User: The target is immunity protein Imm1 from Streptomyces ipomoeae: MLARYFDPEADEPRERTVTDAAEVATLLVELTGMGAGSGRGAPALELEADNGSALSIGPTPHGDVLLWTDPLEDTFHSIGDRSREGTVVFDYFGSYTEVPMESVVPRELALGAARAFLTTGSPVTEELTFEPD
The starting antibody Fv, with heavy (HC) and light (LC) chains each numbered sequentially, is: VH: EVQLQESGPSLVKPSQTLSLTCSVTGDSVTSGSWSWIRKFPGNKLEYMGYINDDGNTYYHPSLKSRISITRDTSKNQYYLQLNSVTTEDTATYYCASNSARVWGAGTTVTVSS VL: DIVLTQSPATLSVTPGDSVSLSCRASQSVKHFLHWYQQKSHESPRLLIKYTDQLHSGIPSRFSGSGSGTDFTLSINSVETEDFGMYFCQQDRRRRYTFGGGTKLEIK

In silico complex, binder last:
């Protein structure tokens, strides 16, 4: 499956093929390390399925934000703890992206969604809530 | 700075295989994605396909039965093969870096009997 | 495939005129829309990336705007070196596509 992210140091997009969640996890660790100097937070990782859907994972110091576009172009976001206030920031392909803290989920749940997406083309799991934008 | 240069024949007969080489300097062909793009008479651009950093390829569906993109990492080159060409394959062919968004100078290929 | 439709097909201008070139996508490409210039006998040159980001070394008379399906390249006070073809390109989906181009020519 194609994985894409924006390299803020090179000011260029990067593309890689990933086949399992372990490769996604390794890449998310790399991306978290990249974001310190950009002023836009860490770069998001975007997975593109053959069915036309995409899963974006925005790493933050508080966990990950998941954005999902389904094959019909409807958009969804992850929900973690709704009682959390404030916002988090990540870099979506050069775009400063600020989202509510309630959208942040633990890395292990984000990787579960990535595993489902790699396997089925859908990030939906029993453990993670997506809501319409 | 990334630079790309296409090389190969300017004339190919119908039913033959078109083979082109892209020589890359200023970056490694194992870093990022490297594409072939062609411009037809009348200025229509077609994105033919690309080769990723891991060697996996992605092709336009209309070309999938005839196209092959490969690389030689020791020479820092990548290649286009287009089988069973017709006069409709007459175009200027470009290699390009997807990451840097830099194109080669292009090479014009005419398919004629 | 995502179809990019550029208009007009040809634009005849006098140096010093300000112009706008349109690119419309058949479905949303978010901000993943880029502009190239190709002069006669040259390779395409990146002008604008990600809708509105001016590429390094490109004169500030070039600018981009839009989002989703409707995009514009603007040239403020056209100079004689600006003649040539202008293409939009999208990379939101892995089957990258190009617009049909706008030819900018001297009046």
């Amino acid at each position: 499956m194609l994985a894409r992210y924006f390299d803020p140091e090179a000011d260029e997009p990067r593309e890689r093929t990933v086949t399992d969640a372990a490769e996604v996890a390794t890449l998310l660790v790399e991306l978290t390390g990249m974001g310190a100097g950009s002023g836009r937070g860490a770069p998001a990782l975007e997975l593109e399925a053959d069915n036309g859907s995409a899963l974006s994972i925005g790493p933050t110091p508080h966990g990950d934000v998941l954005l999902w576009t389904d094959p019909l172009e409807d958009t969804f976001h992850s929900i973690g703890d709704r009682s959390r206030e404030g916002t988090v920031v990540f870099d979506y392909f050069g775009s400063y992206t600020e989202v509510p803290m309630e959208s942040v989920v633990p890395r292990e749940l984000a990787l579960g969604a990535a595993r489902a997406f790699l396997t089925t083309g859908s990030p939906v799991t029993e453990e993670l809530t997506f809501e319409p934008d | 700075e990334v630079q790309l240069q296409e090389s190969g024949p300017s004339l190919v007969k119908p039913s033959q295989t078109l083979s082109l080489t892209c020589s890359v300097t200023g970056d490694s062909v194992t870093s990022g994605s490297w594409s072939w793009i062609r411009k037809f008479p009348g200025n229509k651009l077609e994105y033919m396909g690309y080769i990723n950093d891991d060697g996996n390829t992605y092709y336009h569906p209309s070309l999938k039965s005839r196209i092959s993109i490969t690389r030689d990492t020791s020479k820092n080159q990548y290649y286009l093969q287009l089988n069973s060409v017709t006069t409709e394959d007459t175009a200027t062919y470009y290699c390009a870096s997807n990451s840097a968004r830099v194109w080669g100078a292009g090479t014009t290929v005419t398919v004629s009997s | 495939d995502i179809v990019l439709t550029q208009s007009p097909a040809t634009l005849s201008v006098t140096p010093g005129d300000s112009v706008s070139l349109s690119c419309r996508a058949s479905q949303s490409v978010k901000h993943f829309l880029h502009w190239y210039q190709q002069k006669s006998h040259e390779s395409p040159r990146l002008l604008i990336k990600y809708t509105d980001q001016l590429h390094s070394g490109i004169p500030s008379r070039f600018s981009g705007s839009g989002s989703g399906t409707d995009f514009t390249l603007s040239i403020n006070s056209v100079e004689t070196e600006d003649f040539g073809m202008y293409f939009c390109q999208q990379d939101r989906r892995r089957r990258y596509t190009f617009g049909g181009g706008t030819k900018l020519e001297i009046k």

Model: The structures and binding changes described here are all predictions, not measurements.

User: What does HC p.Gly32Arg do?

Model: It scores above the starting design and becomes the parent. This CDR-H1 glycine has no steady target contact, whereas arginine lies against the target's Glu12 and forms a salt bridge, a likely source of the gain. HC Asp53 also gains a bridge to target Arg16, though LC Arg94 loses one to target Asp50.

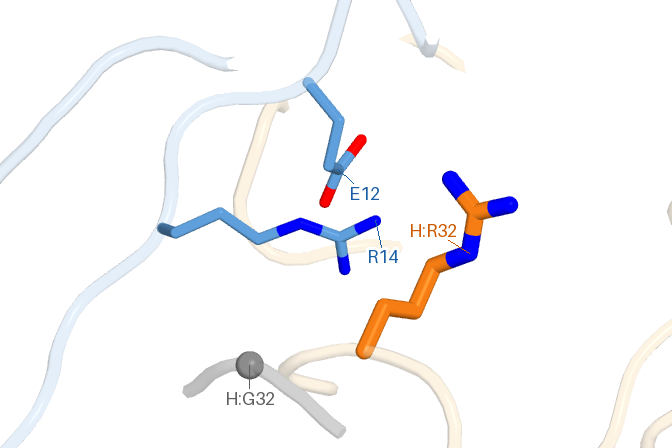
HC p.Gly32Arg beside target Glu12 and Arg14, with the old side chain gray, the new one orange and target residues blue. Only one of the repeated predictions is pictured each time, with dashes for its possible hydrogen bonds; the text follows the consensus of the predictions, so the two can differ.

User: And HC p.Asp53Lys, in CDR-H2?

Model: The calculation strongly disfavors it. The parent's aspartate pairs with target Arg16, while the mutant has no reliable pose. Putting a positive charge beside that arginine probably turns attraction into repulsion.

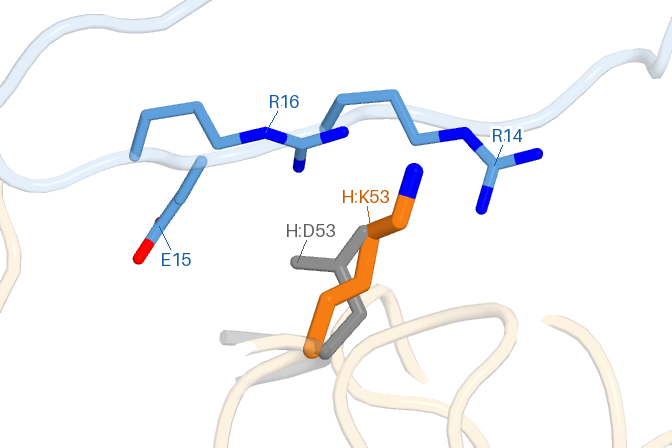
HC p.Asp53Lys laid onto the parent's pose, near target Arg14, Glu15 and Arg16.

User: What about HC p.Ser31Ala + LC p.Arg94Lys?

Model: It scores level with the parent, which stays. HC position 31 hydrogen-bonds to target Arg14 through its backbone, so alanine serves too. In CDR-L3, lysine keeps the contact with target Leu2 and adds a salt bridge to target Asp50, but HC Asp53 loses its bridge.

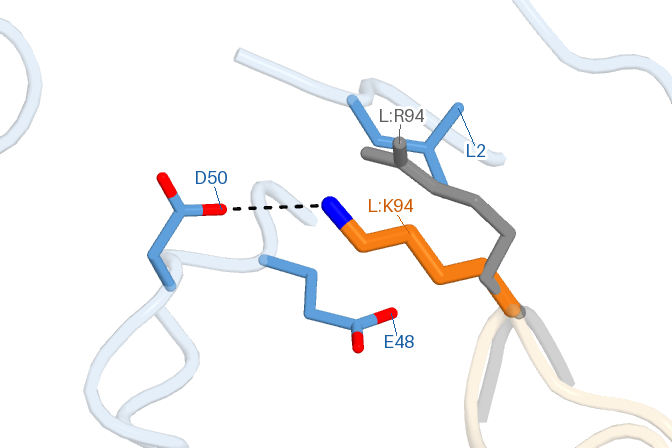
LC p.Arg94Lys with target Leu2, Glu48 and Asp50.

User: How does LC p.Arg94Gln fare?

Model: The score is essentially unchanged, and the mutation is not kept. Glutamine rests against target Leu2 as arginine does, suggesting that a positive charge is dispensable here in this parent.

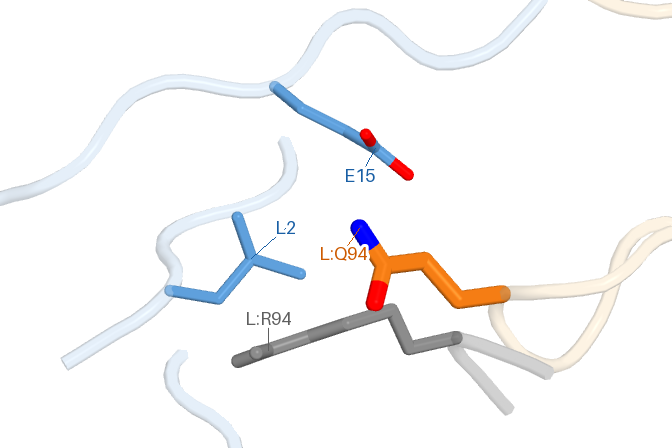
LC p.Arg94Gln with target Leu2 and Glu15.

User: What happens with HC p.Asp53Met + LC p.Tyr50Leu + LC p.Arg92Ala?

Model: This mutant is far inferior by the score and cannot be placed with confidence. It removes the side chains that salt-bridge to target Arg16 and Glu73, plus the CDR-L2 ring lying against target Phe6 and Phe93. Their shares of the loss cannot be separated.

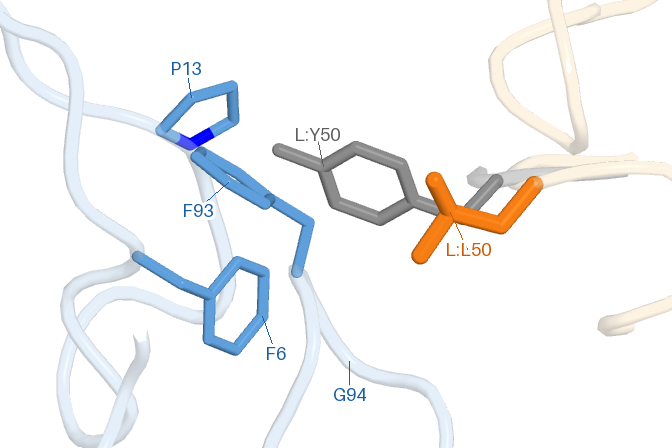
LC p.Tyr50Leu with target Phe6, Pro13, Phe93 and Gly94.

User: And LC p.Arg92Pro alone?

Model: It falls far below the parent, with no dependable pose. This CDR-L3 arginine bridges to target Glu73, and its backbone hydrogen-bonds to target Arg4. Proline lacks the charge and constrains the backbone, so it may disrupt both.

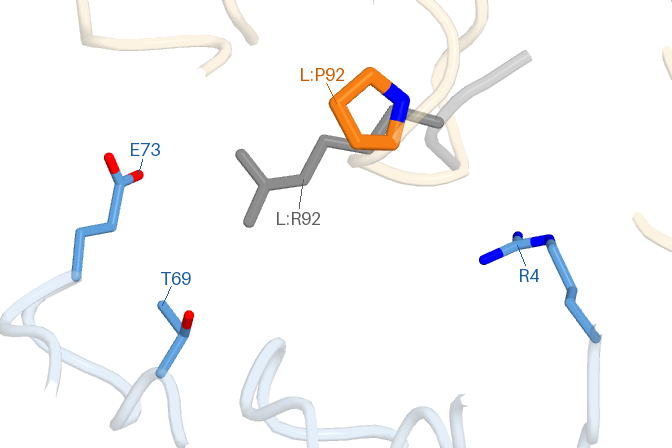
LC p.Arg92Pro with target Arg4, Thr69 and Glu73.

User: What does LC p.Lys30Val do in CDR-L1?

Model: The calculation has no preference, so the parent stands. Lysine hydrogen-bonds to target Thr69 and Tyr92, while valine makes no lasting contact. Those bonds may be worth little, or be offset by gains such as a salt bridge from LC Asp91 to target Arg4.

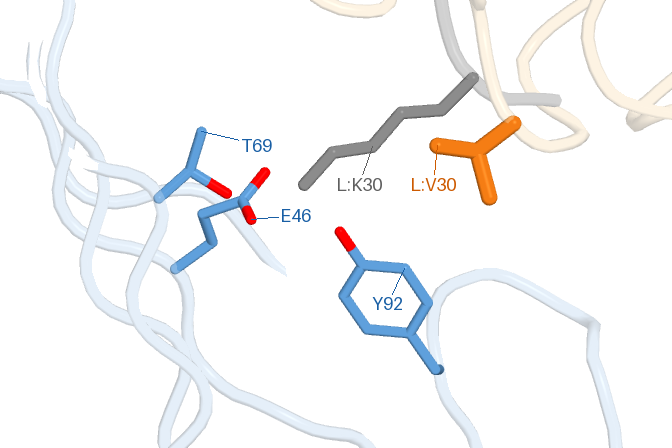
LC p.Lys30Val with target Glu46, Thr69 and Tyr92.

User: How about HC p.Ser99Asp + HC p.Arg101Asp + LC p.Tyr50Phe?

Model: It is heavily disfavored by the calculation, and its pose is uncertain. In the parent's CDR-H3, HC Ser99 hydrogen-bonds to target Glu12 and HC Arg101 bridges to target Asp11. New aspartates would plausibly repel those acids. Phenylalanine retains a ring for target Phe6 and Phe93, but its own effect is not isolated.

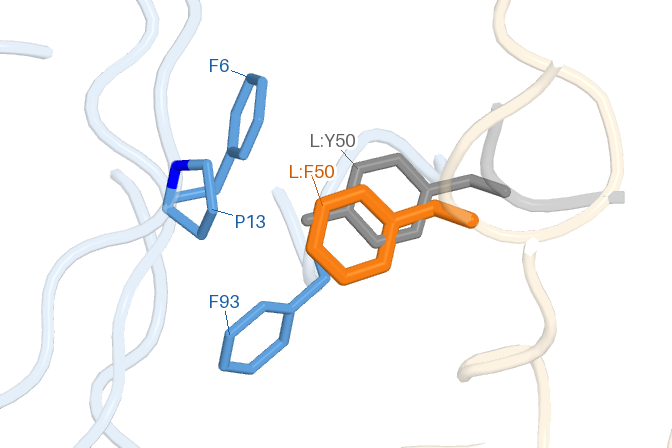
LC p.Tyr50Phe with target Phe6, Pro13 and Phe93.

User: What about LC p.Arg94Tyr?

Model: It scores below the parent. Tyrosine still contacts target Leu2, so the local contacts do not explain the drop. Elsewhere, hydrogen bonds shift, and LC Lys30 loses its bond to target Thr69. Perhaps a rigid ring fits less easily than flexible arginine, lysine or glutamine.

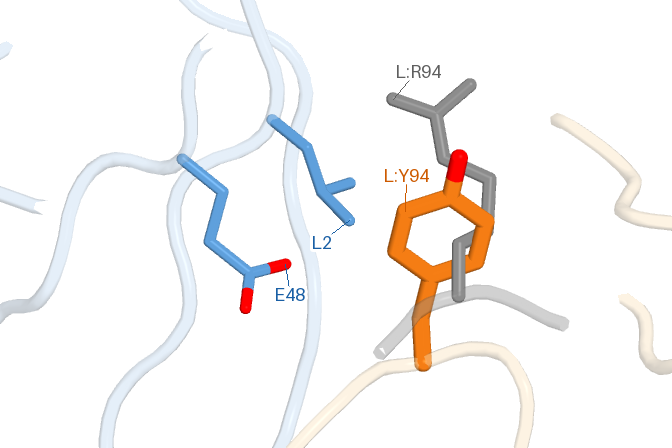
LC p.Arg94Tyr with target Leu2 and Glu48.

User: And LC p.Arg92Trp?

Model: By the score, it is inferior to the parent. Tryptophan gives up arginine's links to target Arg4 and Glu73 without finding a steady contact, and neighboring LC Arg93 also loses its bridge to Glu73. Bulk seems a poor substitute for charge here.

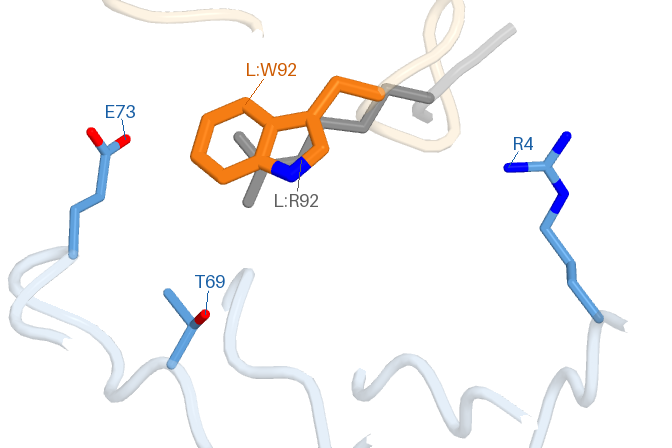
LC p.Arg92Trp with target Arg4, Thr69 and Glu73.

User: What does HC p.Arg101Lys do?

Model: The calculation favors it, making it the new parent. Lysine keeps both the salt bridge to target Asp11 and the hydrogen bond to that residue's backbone, losing only arginine's packing against it. The contacts offer no clear reason for the gain.

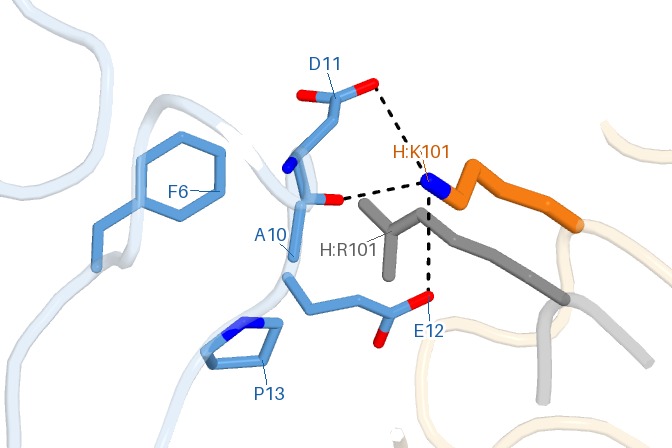
HC p.Arg101Lys with target Phe6, Ala10, Asp11, Glu12 and Pro13.

User: How does HC p.Asn52Asp + LC p.Phe32Ala + LC p.Tyr96Glu compare?

Model: It scores far below the parent and has no trustworthy pose. HC Asn52 and LC Tyr96 both hydrogen-bond to target Glu15, which acids would likely repel. Alanine also removes a ring that sits against target Tyr92 and Phe93. Any of these changes could contribute.

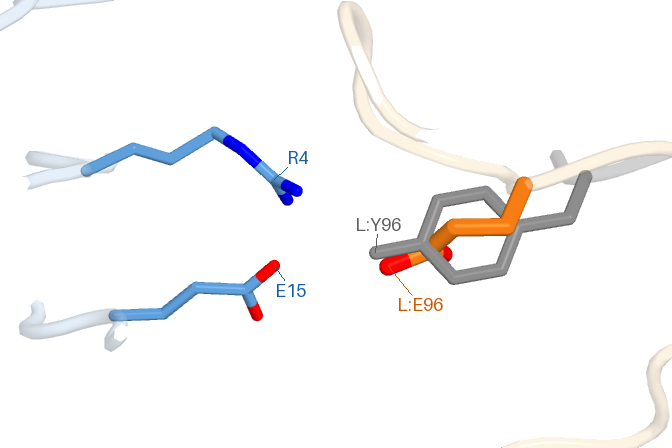
LC p.Tyr96Glu with target Arg4 and Glu15.

User: And HC p.Asn52Ile + HC p.Asp53Glu + HC p.Ser99Gly?

Model: This mutant is superior by the score, and all three mutations carry forward. Isoleucine trades a hydrogen bond to target Glu15 for packing against Glu15 and Arg16. Glutamate preserves the salt bridges that aspartate makes in the parent to target Arg14 and Arg16. Glycine gives up a hydrogen bond to target Glu12 and only grazes Pro13. HC Ser33 and HC Asp54 gain hydrogen bonds to target Glu15 and Thr17, respectively. The fit along this strand may improve, but no single mutation can be credited.

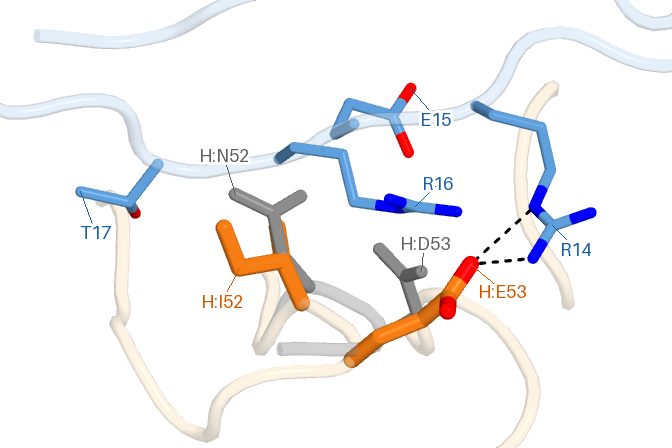
HC p.Asn52Ile + HC p.Asp53Glu, with the old binder laid onto the new pose, beside target Arg14, Glu15, Arg16 and Thr17.

User: What about LC p.Lys30Phe?

Model: It scores on a par with the parent and is set aside. Lysine now only brushes target Thr69 and Tyr92, and phenylalanine does likewise, also skimming Thr75. Together with the valine result, this suggests a tolerant position.

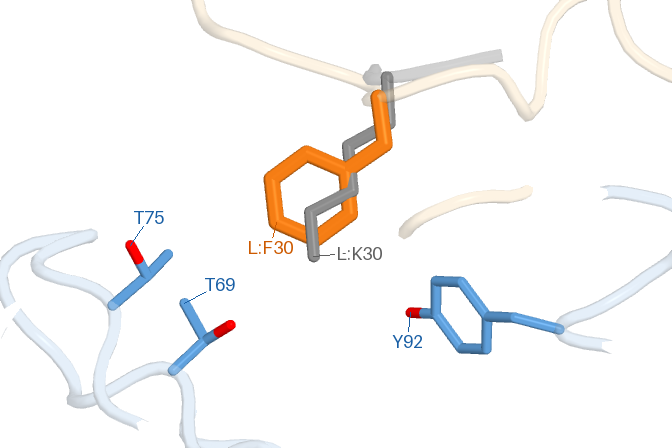
LC p.Lys30Phe with target Thr69, Thr75 and Tyr92.

User: What happens with LC p.His31Asn + LC p.Phe32His?

Model: The pair scores above the parent and replaces it. In CDR-L1, asparagine keeps the hydrogen bonds to the backbone of target Tyr92 and Phe93, though it loses contact with Ser95. The new histidine lies against both aromatic residues, as phenylalanine does, and adds a hydrogen bond to Tyr92. A polar ring may suit this spot, although neither mutation is tested alone.

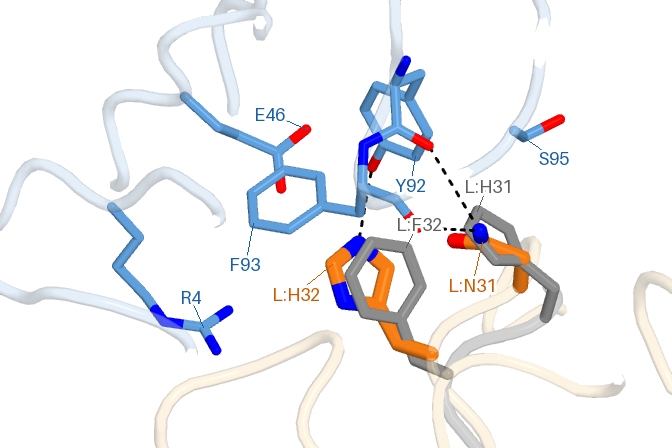
LC p.His31Asn + LC p.Phe32His with target Arg4, Glu46, Tyr92, Phe93 and Ser95.

User: And LC p.Tyr96Phe?

Model: The calculation is indifferent, so tyrosine stays. In this parent it is only marginally in contact with target Arg4 and Glu15, so its hydroxyl probably matters little. Phenylalanine settles against Arg4, while LC Arg94 loses a bridge to target Glu48.

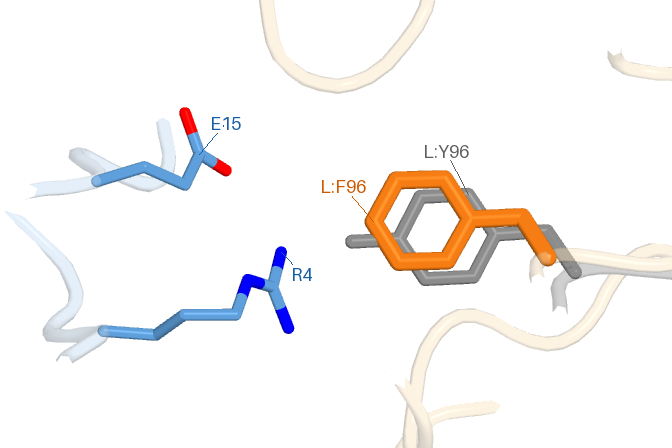
LC p.Tyr96Phe with target Arg4 and Glu15.

User: What does LC p.His32Asp do?

Model: It is far inferior to the parent by the score. Aspartate keeps the hydrogen bond to target Tyr92 but loses the packing against Tyr92 and Phe93, and LC Asn31 loses its bond to the Phe93 backbone. The ring probably matters more than the hydrogen bond, and a negative charge may be costly beside this aromatic patch.

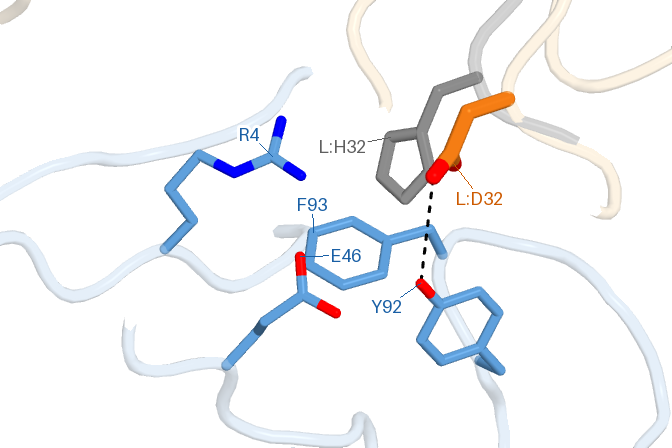
LC p.His32Asp with target Arg4, Glu46, Tyr92 and Phe93.

User: Which design is best overall?

Model: The current parent, which scores far above the start and has a confidently predicted interface. It carries HC p.Gly32Arg + HC p.Asn52Ile + HC p.Asp53Glu + HC p.Ser99Gly + HC p.Arg101Lys + LC p.His31Asn + LC p.Phe32His.

Its sequence is: VH: EVQLQESGPSLVKPSQTLSLTCSVTGDSVTSRSWSWIRKFPGNKLEYMGYIIEDGNTYYHPSLKSRISITRDTSKNQYYLQLNSVTTEDTATYYCASNGAKVWGAGTTVTVSS VL: DIVLTQSPATLSVTPGDSVSLSCRASQSVKNHLHWYQQKSHESPRLLIKYTDQLHSGIPSRFSGSGSGTDFTLSINSVETEDFGMYFCQQDRRRRYTFGGGTKLEIK

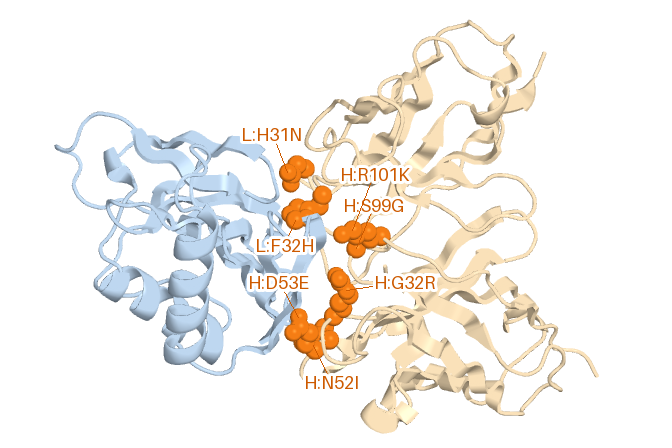
The final complex, with the target pale blue, the binder pale orange and side chains that differ from the start as orange spheres.

User: What does this target want from a binder?

Model: The predictions favor matched charges along the target strand from Asp11 to Thr17. That means positive side chains at HC 32 and HC 101, near target Glu12, and an acid at HC 53 for target Arg14 and Arg16. They also favor arginine at LC 92, which joins LC Arg93 in bridging to target Glu73.

Against target Tyr92 and Phe93, they favor a ring at LC 32, with histidine alongside LC Asn31 doing best. LC Tyr50 covers target Phe6 and Phe93, though it is never changed alone. LC 30 tolerates varied side chains, LC 94 accepts flexible polar ones, and LC 96 takes tyrosine or phenylalanine.

The calculation disfavors lysine at HC 53, proline or tryptophan at LC 92, tyrosine at LC 94 and aspartate at LC 32. New acids facing target Asp11, Glu12 or Glu15 also look unfavorable, though that evidence comes only from combined mutations.